The target is 15-hydroxyprostaglandin dehydrogenase [NAD(+)].

Target sequence: MHVNGKVALVTGAAQGIGRAFVQALLEEGAKVALVDRNLEAGEESKAALDEQFEAQRTLFMQCDVTDQEQLQGAFKKTIEHFGRLDVVVNNAGVNNEKDWESTIQINLTSVIRGTYIGLEYMRKGNGGVIINISSLAGKKIFYINPCWATVFPSPAGLCNCTLSNFLHD

Starting nanobody sequence: EVQLVESGGGVVQPGGSLRLSCAASGFTIRGSILYWYRQAAGIERELIATIFGEDIIAYVDSVKGRFTISRDNSENTMYLQMNSLRAEDTGLYYCARLSILRLGLLYWGQGTLVTVSS

A model of the two together, with the target as the first chain:
Amino acid sequence: MHVNGKVALVTGAAQGIGRAFVQALLEEGAKVALVDRNLEAGEESKAALDEQFEAQRTLFMQCDVTDQEQLQGAFKKTIEHFGRLDVVVNNAGVNNEKDWESTIQINLTSVIRGTYIGLEYMRKGNGGVIINISSLAGKKIFYINPCWATVFPSPAGLCNCTLSNFLHD
Amino acid sequence: EVQLVESGGGVVQPGGSLRLSCAASGFTIRGSILYWYRQAAGIERELIATIFGEDIIAYVDSVKGRFTISRDNSENTMYLQMNSLRAEDTGLYYCARLSILRLGLLYWGQGTLVTVSS
């Protein structure tokens, strides 16, 4: 099996859209750090992925992305474990339809924080790509458009597709 | 080499059905991030359906309830079942695969033409 050696970190990785991104990245030959606050869901996801792929290609870390120290620790451990960081997928957030304004602010802050931490570590390495996950407004339909750049901030308070490429020093 | 080949387009009457196929090679369709797009004359391509991961499927409102996306991992093929077709559904239908490691590059098929006319 050919492994291209690229390393991704995915937040909100234990379930839903984030878990699907982990699957897609592994199918493309990446190694993936799974970051999620839900320990039980994260360990179950890692076990299932290790059965389908190889255990050395995944790393799970319990982390609350709203806590900057925990998030920085997750990035640091990813680089210590896999030796590099090439892709960041910012997907974690909350969904509180009763308090949609607060939900938007929390999700935007988490994406901004993950973006800046990712850029810091990628700037020191070989450069990289940041992907921000956004959903189309509304109920049960997603339009997912991976992004590599930070477009800061979205007028609607939601993170739309952004692209970020930067040269390695 | 990643390739996608659409088939199953044709001419149908309003209210009719068609099933489109998207045969994939050069990658495993299971777990991939896949889309159906359509393009009417003079309009930009529009996303109409997506399937990715094991069980995440989404549709735009204009096709919801009429179109069904699915895949057969053993045939490495994605499908779009289109029911209750309308004149507004006329266009070229494309399947696409997203490559995350290739900076979000979309790999496109050649398209298959669907014409809904009386």
């Amino acid at each position: 099996m050919h492994v291209n050696g690229k390393v991704a970190l995915v937040t909100g990785a234990a379930q839903g859209i984030g878990r699907a991104f982990v699957q897609a990245l592994l199918e493309e030959g990446a190694k993936v750090a799974l970051v999620d606050r839900n320990l039980e869901a994260g360990e179950e996801s890692k076990a299932a992925l290790d059965e389908q792929f190889e255990a050395q290609r995944t790393l799970f870390m319990q982390c609350d992305v709203t806590d900057q120290e925990q998030l920085q620790g997750a990035f640091k451990k990813t680089i210590e474990h896999f030796g590099r960081l090439d892709v960041v997928v910012n997907n974690a957030g909350v969904n509180n339809e009763k308090d949609w304004e607060s939900t938007i602010q929390i999700n935007l802050t988490s994406v901004i924080r993950g973006t800046y931490i990712g850029l810091e570590y990628m700037r020191k390495g070989n450069g990289g790509v940041i992907i921000n996950i956004s959903s189309l407004a509304g109920k049960k339909i997603f339009y997912i458009n991976p992004c590599w750049a930070t477009v800061f901030p979205s007028p609607a308070g939601l993170c739309n597709c952004t692209l970020s490429n930067f040269l390695h020093d | 080499e990643v390739q996608l080949v659409e088939s199953g387009g044709g001419v149908v009457q309003p209210g009719g059905s068609l099933r489109l196929s998207c045969a994939a090679s050069g990658f495993t369709i299971r777990g991939s991030i896949l889309y159906w797009y359509r393009q009417a004359a003079g309009i930009e391509r529009e996303l109409i359906a997506t399937i990715f991961g094991e069980d995440i499927i989404a549709y735009v409102d204009s096709v919801k309830g009429r179109f069904t996306i699915s895949r057969d991992n053993s045939e490495n093929t994605m499908y779009l079942q289109m029911n209750s077709l309308r004149a507004e559904d006329t266009g070229l239908y494309y399947c696409a695969r997203l490559s995350i490691l290739r900076l979000g590059l979309l790999y496109w098929g050649q398209g298959t033409l669907v014409t809904v006319s009386s």

All structures and binding outcomes here are computed predictions, and none has been checked by experiment.

## Round 1: p.Gly104Ser

If p.Gly104Ser is made in CDR3, the binder is predicted to bind the target far worse than the starting design, which remains the current lead. Binder Gly104 only grazes target Trp148, and the serine variant has no reliable pose. A polar hydroxyl may suit this nonpolar neighborhood poorly, although so faint a contact does not explain the size of the loss.

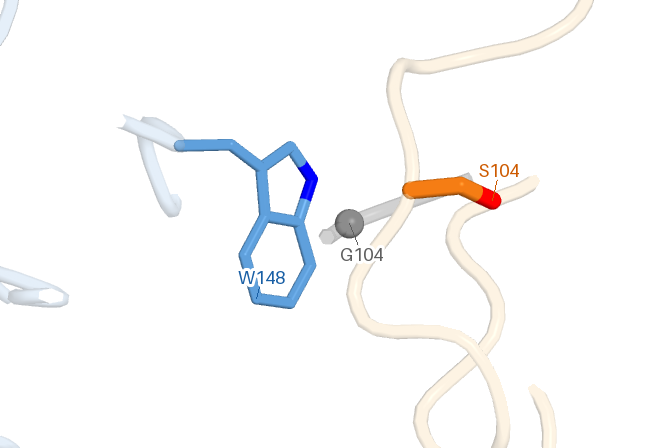
The p.Gly104Ser site, with the old residue in gray, the new side chain in orange and target Trp148 in blue. Here and below, any dashes link polar atoms that lie close in one sampled model; a bond that most other predictions lack is treated as absent in the text.

## Round 2: p.Ile100Met

Under p.Ile100Met in CDR3, the modelled interface becomes far weaker. Binder Ile100 rests against target Phe21 and Leu25 while its backbone hydrogen-bonds to target Glu28. The variant cannot be placed with confidence. Since methionine is also hydrophobic, the loss suggests that this helical surface favors the compact, branched shape of isoleucine.

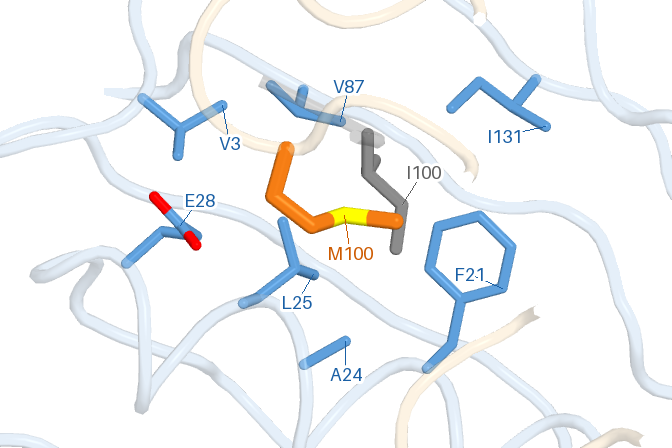
Mutation p.Ile100Met among target residues including Phe21, Leu25 and Glu28.

## Round 3: p.Ile33Thr

The predicted affinity of the CDR1 variant p.Ile33Thr is far lower than that of the current lead. Binder Ile33 lies against target Phe21 and Ala24, whereas the variant has no dependable binding mode. Threonine keeps the branching but is smaller and carries a hydroxyl, so it probably covers this nonpolar patch less well.

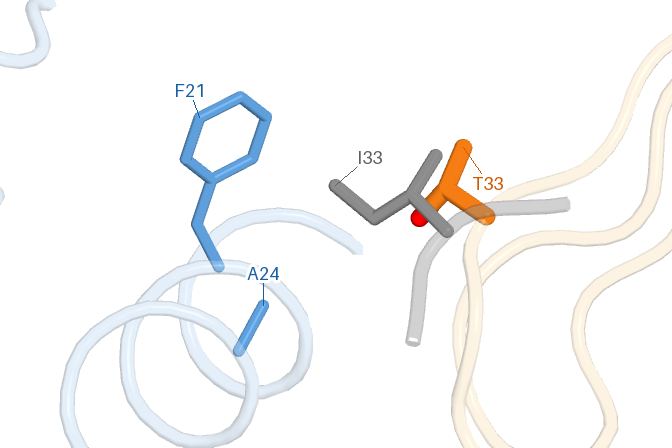
Mutation p.Ile33Thr beside target Phe21 and Ala24.

## Round 4: p.Arg30Tyr

If p.Arg30Tyr is introduced in CDR1, the binder is expected to bind far worse. Binder Arg30 makes only glancing contact with target Glu27 and Gln52, and the variant's placement is uncertain. Arginine may contribute by attracting the acidic side of the target helix, an effect that needs no tight packing and that neutral tyrosine cannot supply.

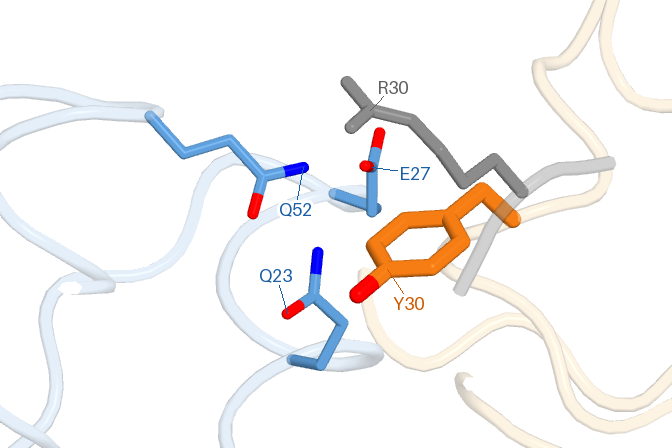
The p.Arg30Tyr variant laid onto the current lead's pose, with target Gln23, Glu27 and Gln52.

## Round 5: p.Tyr35Trp and p.Leu105Ile

Under p.Tyr35Trp in CDR1 and p.Leu105Ile in CDR3, the computed interface becomes weaker. Binder Tyr35 hydrogen-bonds to the backbone of target Ile144, while binder Leu105 has no consistent partner. The double variant yields no trustworthy pose. Exchanging tyrosine for a bulkier ring without a hydroxyl is a plausible cause, but the two mutations are not separated.

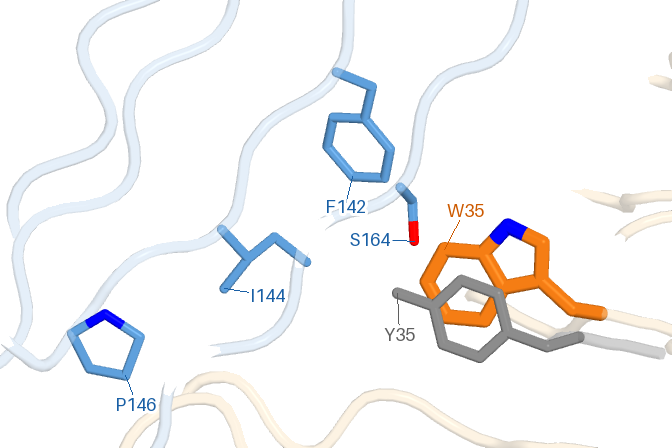
Mutation p.Tyr35Trp with target Phe142, Ile144, Pro146 and Ser164.

## Round 6: p.Leu105Phe

The CDR3 variant p.Leu105Phe has about the same predicted affinity as the current lead. Neither leucine nor phenylalanine makes lasting contact with the target here, which probably explains why the larger ring is tolerated without benefit. The mutation is not carried forward.

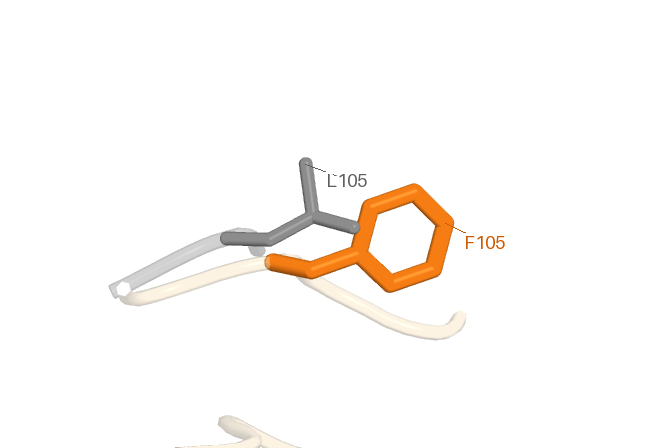
Mutation p.Leu105Phe, with no target residue near enough to be drawn.

## Round 7: p.Arg30Thr

If p.Arg30Thr is made in CDR1, the binder is predicted to bind worse. The original arginine brushes target Glu27 and Gln52, and the threonine variant cannot be positioned reliably. A small polar residue and a large aromatic one have now both fallen short, consistent with a role for arginine's charge or flexible reach.

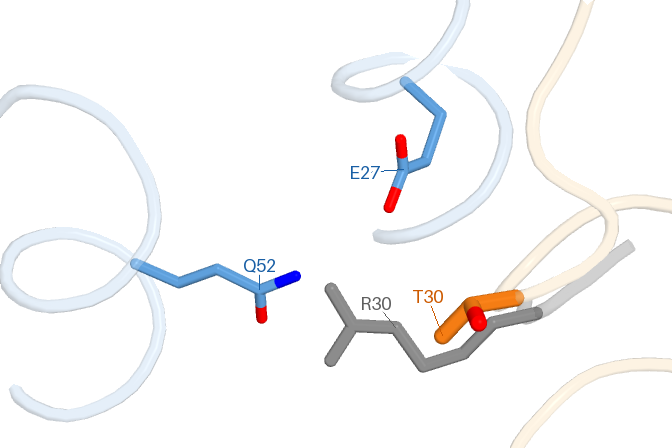
Mutation p.Arg30Thr near target Glu27 and Gln52.

## Round 8: p.Ile100Leu

Under p.Ile100Leu in CDR3, the predicted interface becomes weaker. Isoleucine packs against target Phe21 and Leu25 and makes a backbone hydrogen bond to target Glu28, but the variant's pose is too uncertain to assign contacts. Leucine is the same size and branches one carbon farther out, so shape appears to matter in addition to hydrophobicity.

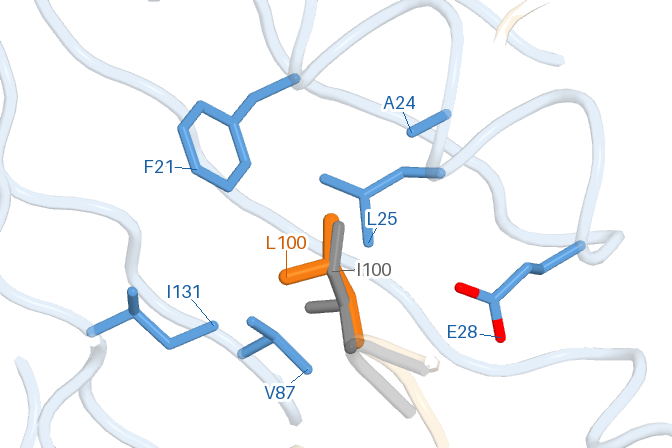
Mutation p.Ile100Leu with target residues including Phe21, Ala24, Leu25 and Glu28.

## Round 9: p.Glu54Asn and p.Ser99Asn

With p.Glu54Asn in CDR2 and p.Ser99Asn in CDR3, the computed affinity is far lower than that of the current lead. Binder Glu54 has no stable target contact, whereas binder Ser99 hydrogen-bonds to target Glu28. No convincing pose emerges for the variant. The longer asparagine may disturb that bond's geometry, although neither mutation can be blamed individually.

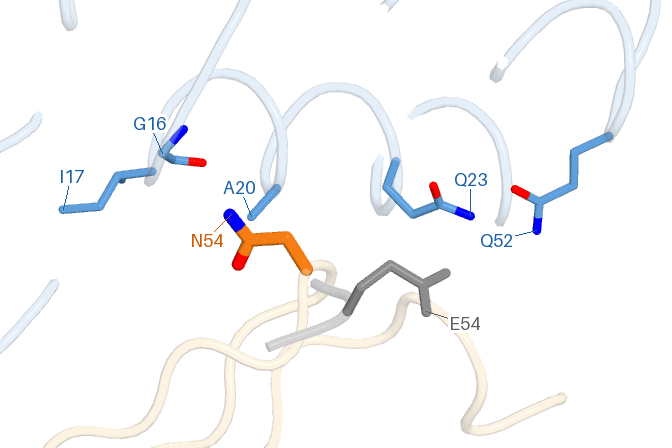
Mutation p.Glu54Asn, with the variant overlaid on the current lead's pose, near target residues including Ile17, Ala20 and Gln23.

## Round 10: p.Ile100Glu

If CDR3 receives p.Ile100Glu, the binder is expected to bind far worse. The original isoleucine covers target Phe21 and Leu25, with its backbone bonded to target Glu28, while the variant finds no clear placement. Glutamate would probably bury a charge against nonpolar side chains and repel the target's nearby carboxylate.

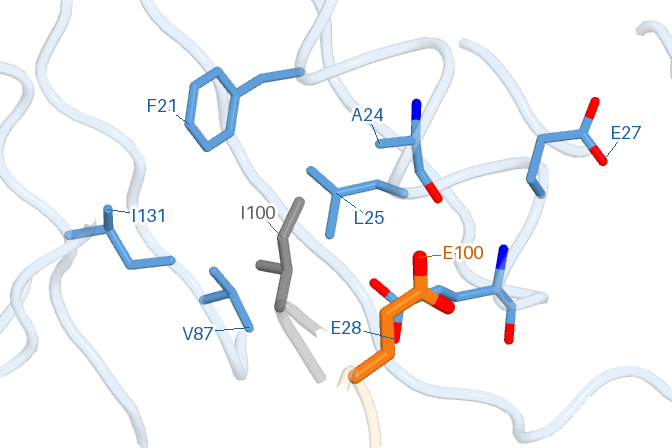
The p.Ile100Glu variant superimposed on the current lead's pose, with target residues including Phe21, Leu25, Glu27 and Glu28.

## Round 11: p.Leu101Met

Under p.Leu101Met in CDR3, the modelled interface becomes weaker. Binder Leu101 sits against target Leu25, Glu28 and Ala30 and provides another backbone hydrogen bond to that glutamate. The variant lacks a reliable pose. Methionine's unbranched, more flexible chain may hold this part of the loop less firmly.

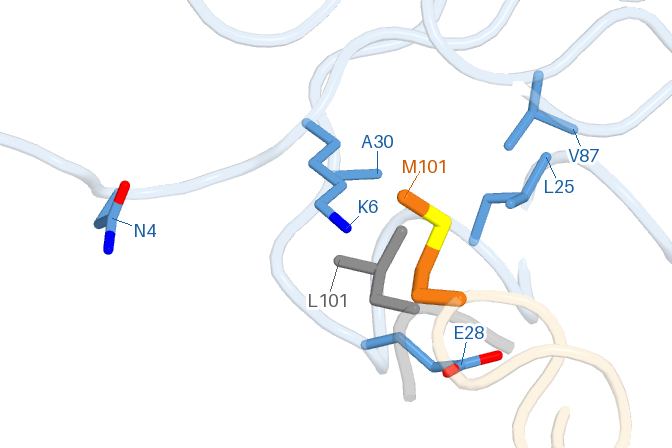
Mutation p.Leu101Met among target residues including Lys6, Leu25, Glu28 and Ala30.

## Round 12: p.Phe52Asp and p.Gly104Tyr

The variant combining p.Phe52Asp in CDR2 with p.Gly104Tyr in CDR3 has far lower predicted affinity than the current lead, which is still the starting design. Binder Phe52 contacts target Ile17, Ala20 and Ile144, and binder Gly104 skims target Trp148. The variant's binding mode is unresolved. A charge on the hydrophobic patch, an ill-fitting tyrosine or both could be responsible.

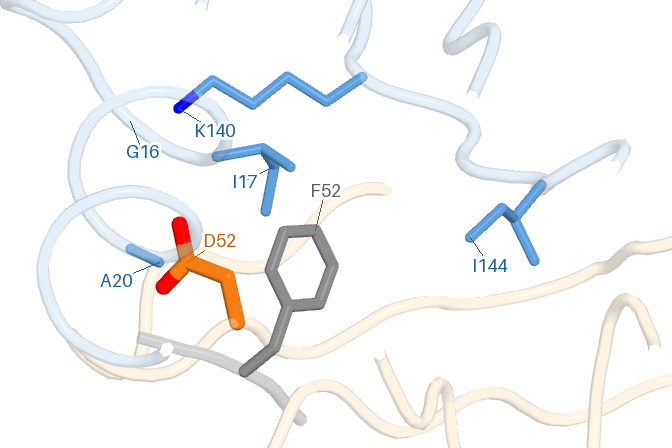
Mutation p.Phe52Asp with target residues including Ile17, Ala20 and Ile144.

## Round 13: p.Phe52Met

If p.Phe52Met is made in CDR2, the binder is predicted to bind far better, and this variant becomes the current lead. Methionine keeps phenylalanine's contacts with target Ile17 and Ala20 but exchanges target Ile144 for Phe142. The pose shifts, bringing binder Thr50 against target Phe142 and binder Leu98 against target Phe21. A flexible nonpolar chain may let the surfaces settle together in a way the rigid ring does not.

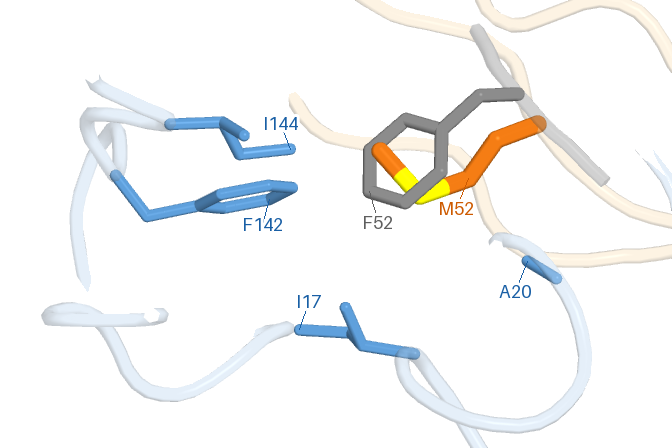
Mutation p.Phe52Met with target Ile17, Ala20, Phe142 and Ile144.

## Round 14: p.Leu101Glu

Under p.Leu101Glu in CDR3, the computed interface becomes far weaker, and the mutation is dropped. In the current lead, binder Leu101 nestles among target Val3, Lys6, Leu25, Glu28 and Ala30, retaining its backbone bond to Glu28. The variant cannot be placed with any certainty. Lost hydrophobic packing and repulsion from target Glu28 probably outweigh any attraction to target Lys6.

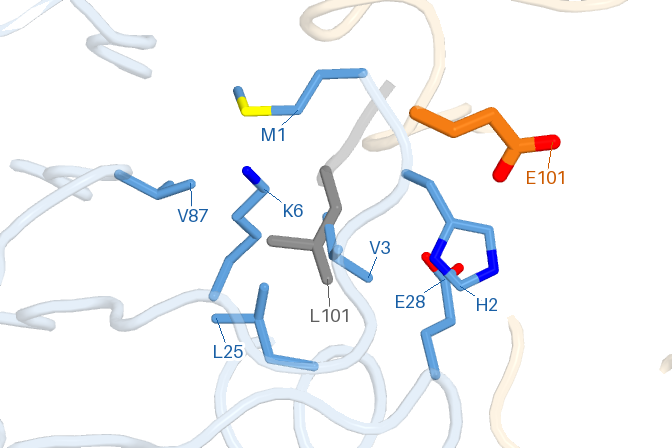
Mutation p.Leu101Glu among target residues including Val3, Lys6, Leu25 and Glu28.

## Round 15: p.Gly104Leu

The predicted affinity of the CDR3 variant p.Gly104Leu is higher than that of the current lead, so the mutation is kept alongside p.Phe52Met. Glycine makes only marginal contact with target Pro146, whereas leucine reaches target Ile131 on a strand. The pose moves again: binder Leu47 and Val60 gain contact with target Tyr143, and binder Leu98 leaves target Phe21.

Leucine probably fills a nonpolar space that glycine leaves open. That reading fits the serine result, although serine was tested before the change at binder position 52.

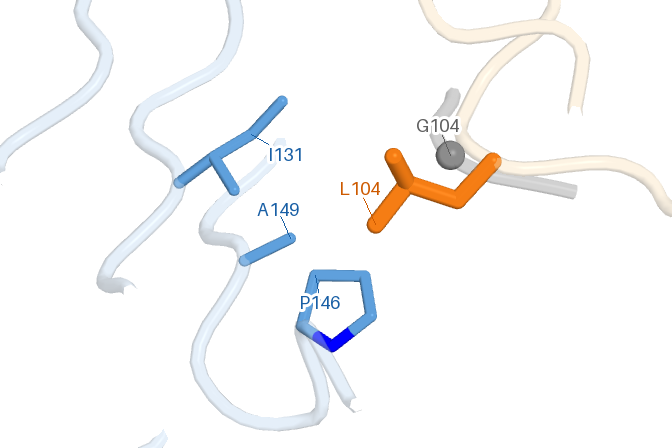
Mutation p.Gly104Leu with target Ile131, Pro146 and Ala149.

## Round 16: p.Ala58Leu and p.Arg102Ser

If p.Ala58Leu in CDR2 and p.Arg102Ser in CDR3 are made together, the binder is expected to bind better, and both join the current lead. Binder Ala58 packs against target Phe142, which the larger leucine only grazes. At binder position 102, arginine and serine both touch target Glu28 lightly.

As the pose shifts, binder Thr28 meets target Glu27, while binder Leu47 and Val60 lose target Tyr143. These contacts do not clearly explain the gain, and neither mutation can be credited alone.

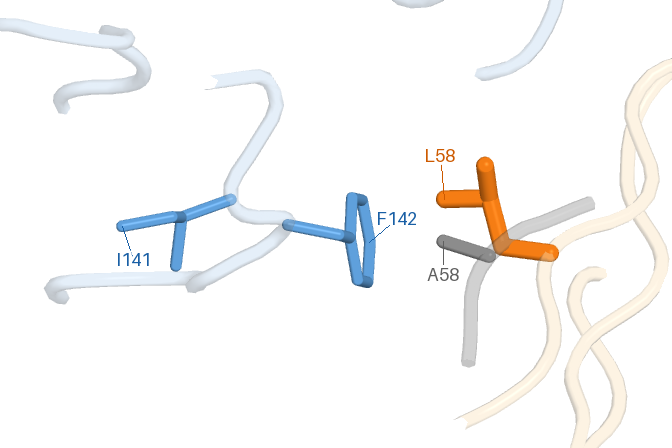
Mutation p.Ala58Leu beside target Ile141 and Phe142.

## The final design and the target's preferences

The best design carries p.Phe52Met, p.Ala58Leu, p.Arg102Ser and p.Gly104Leu. It is predicted to bind far better than the starting design, and its interface is modelled with confidence.

Final nanobody sequence: EVQLVESGGGVVQPGGSLRLSCAASGFTIRGSILYWYRQAAGIERELIATIMGEDIILYVDSVKGRFTISRDNSENTMYLQMNSLRAEDTGLYYCARLSILSLLLLYWGQGTLVTVSS

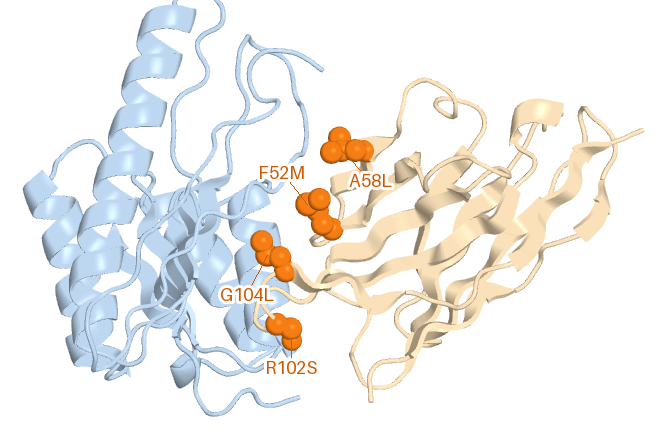
The whole final complex, with the target in pale blue, the binder in pale orange and side chains that differ from the start as orange spheres.

The predictions favor a binder that covers the nonpolar face of the target helix with well-fitted aliphatic side chains. Binder Ile33, Ile100 and Leu101 carry this core, together contacting target Phe21, Ala24 and Leu25, with the binder leucine extending to target Val3 and Lys6. Around the core, the favored residues are a flexible methionine at binder position 52, against target Ala20, and a leucine at position 104, against target Ile131. Binder Leu58 and Ser102 are supported only as a pair.

Polar contacts border this packing. Target Glu28 accepts hydrogen bonds from binder Ser99 and the backbones of binder Ile100 and Leu101. Target Glu27 forms a salt bridge with binder Arg97 and hydrogen bonds with binder Ser32 and the backbone of binder Thr28. Binder Gly31 bonds backbone to backbone with target Ala24, and binder Glu54 bonds to target Gln23, though none of these bonds was tested in isolation. Binder Arg30, now resting on target Gln52, is favored over tyrosine or threonine.

The predictions argue against glutamate at binder positions 100 and 101 and against small hydroxyl-bearing residues at 33 and 104. They also disfavor conservative exchanges in the core, namely leucine or methionine at 100 and methionine at 101, where the target appears to need a particular shape as well as a nonpolar surface.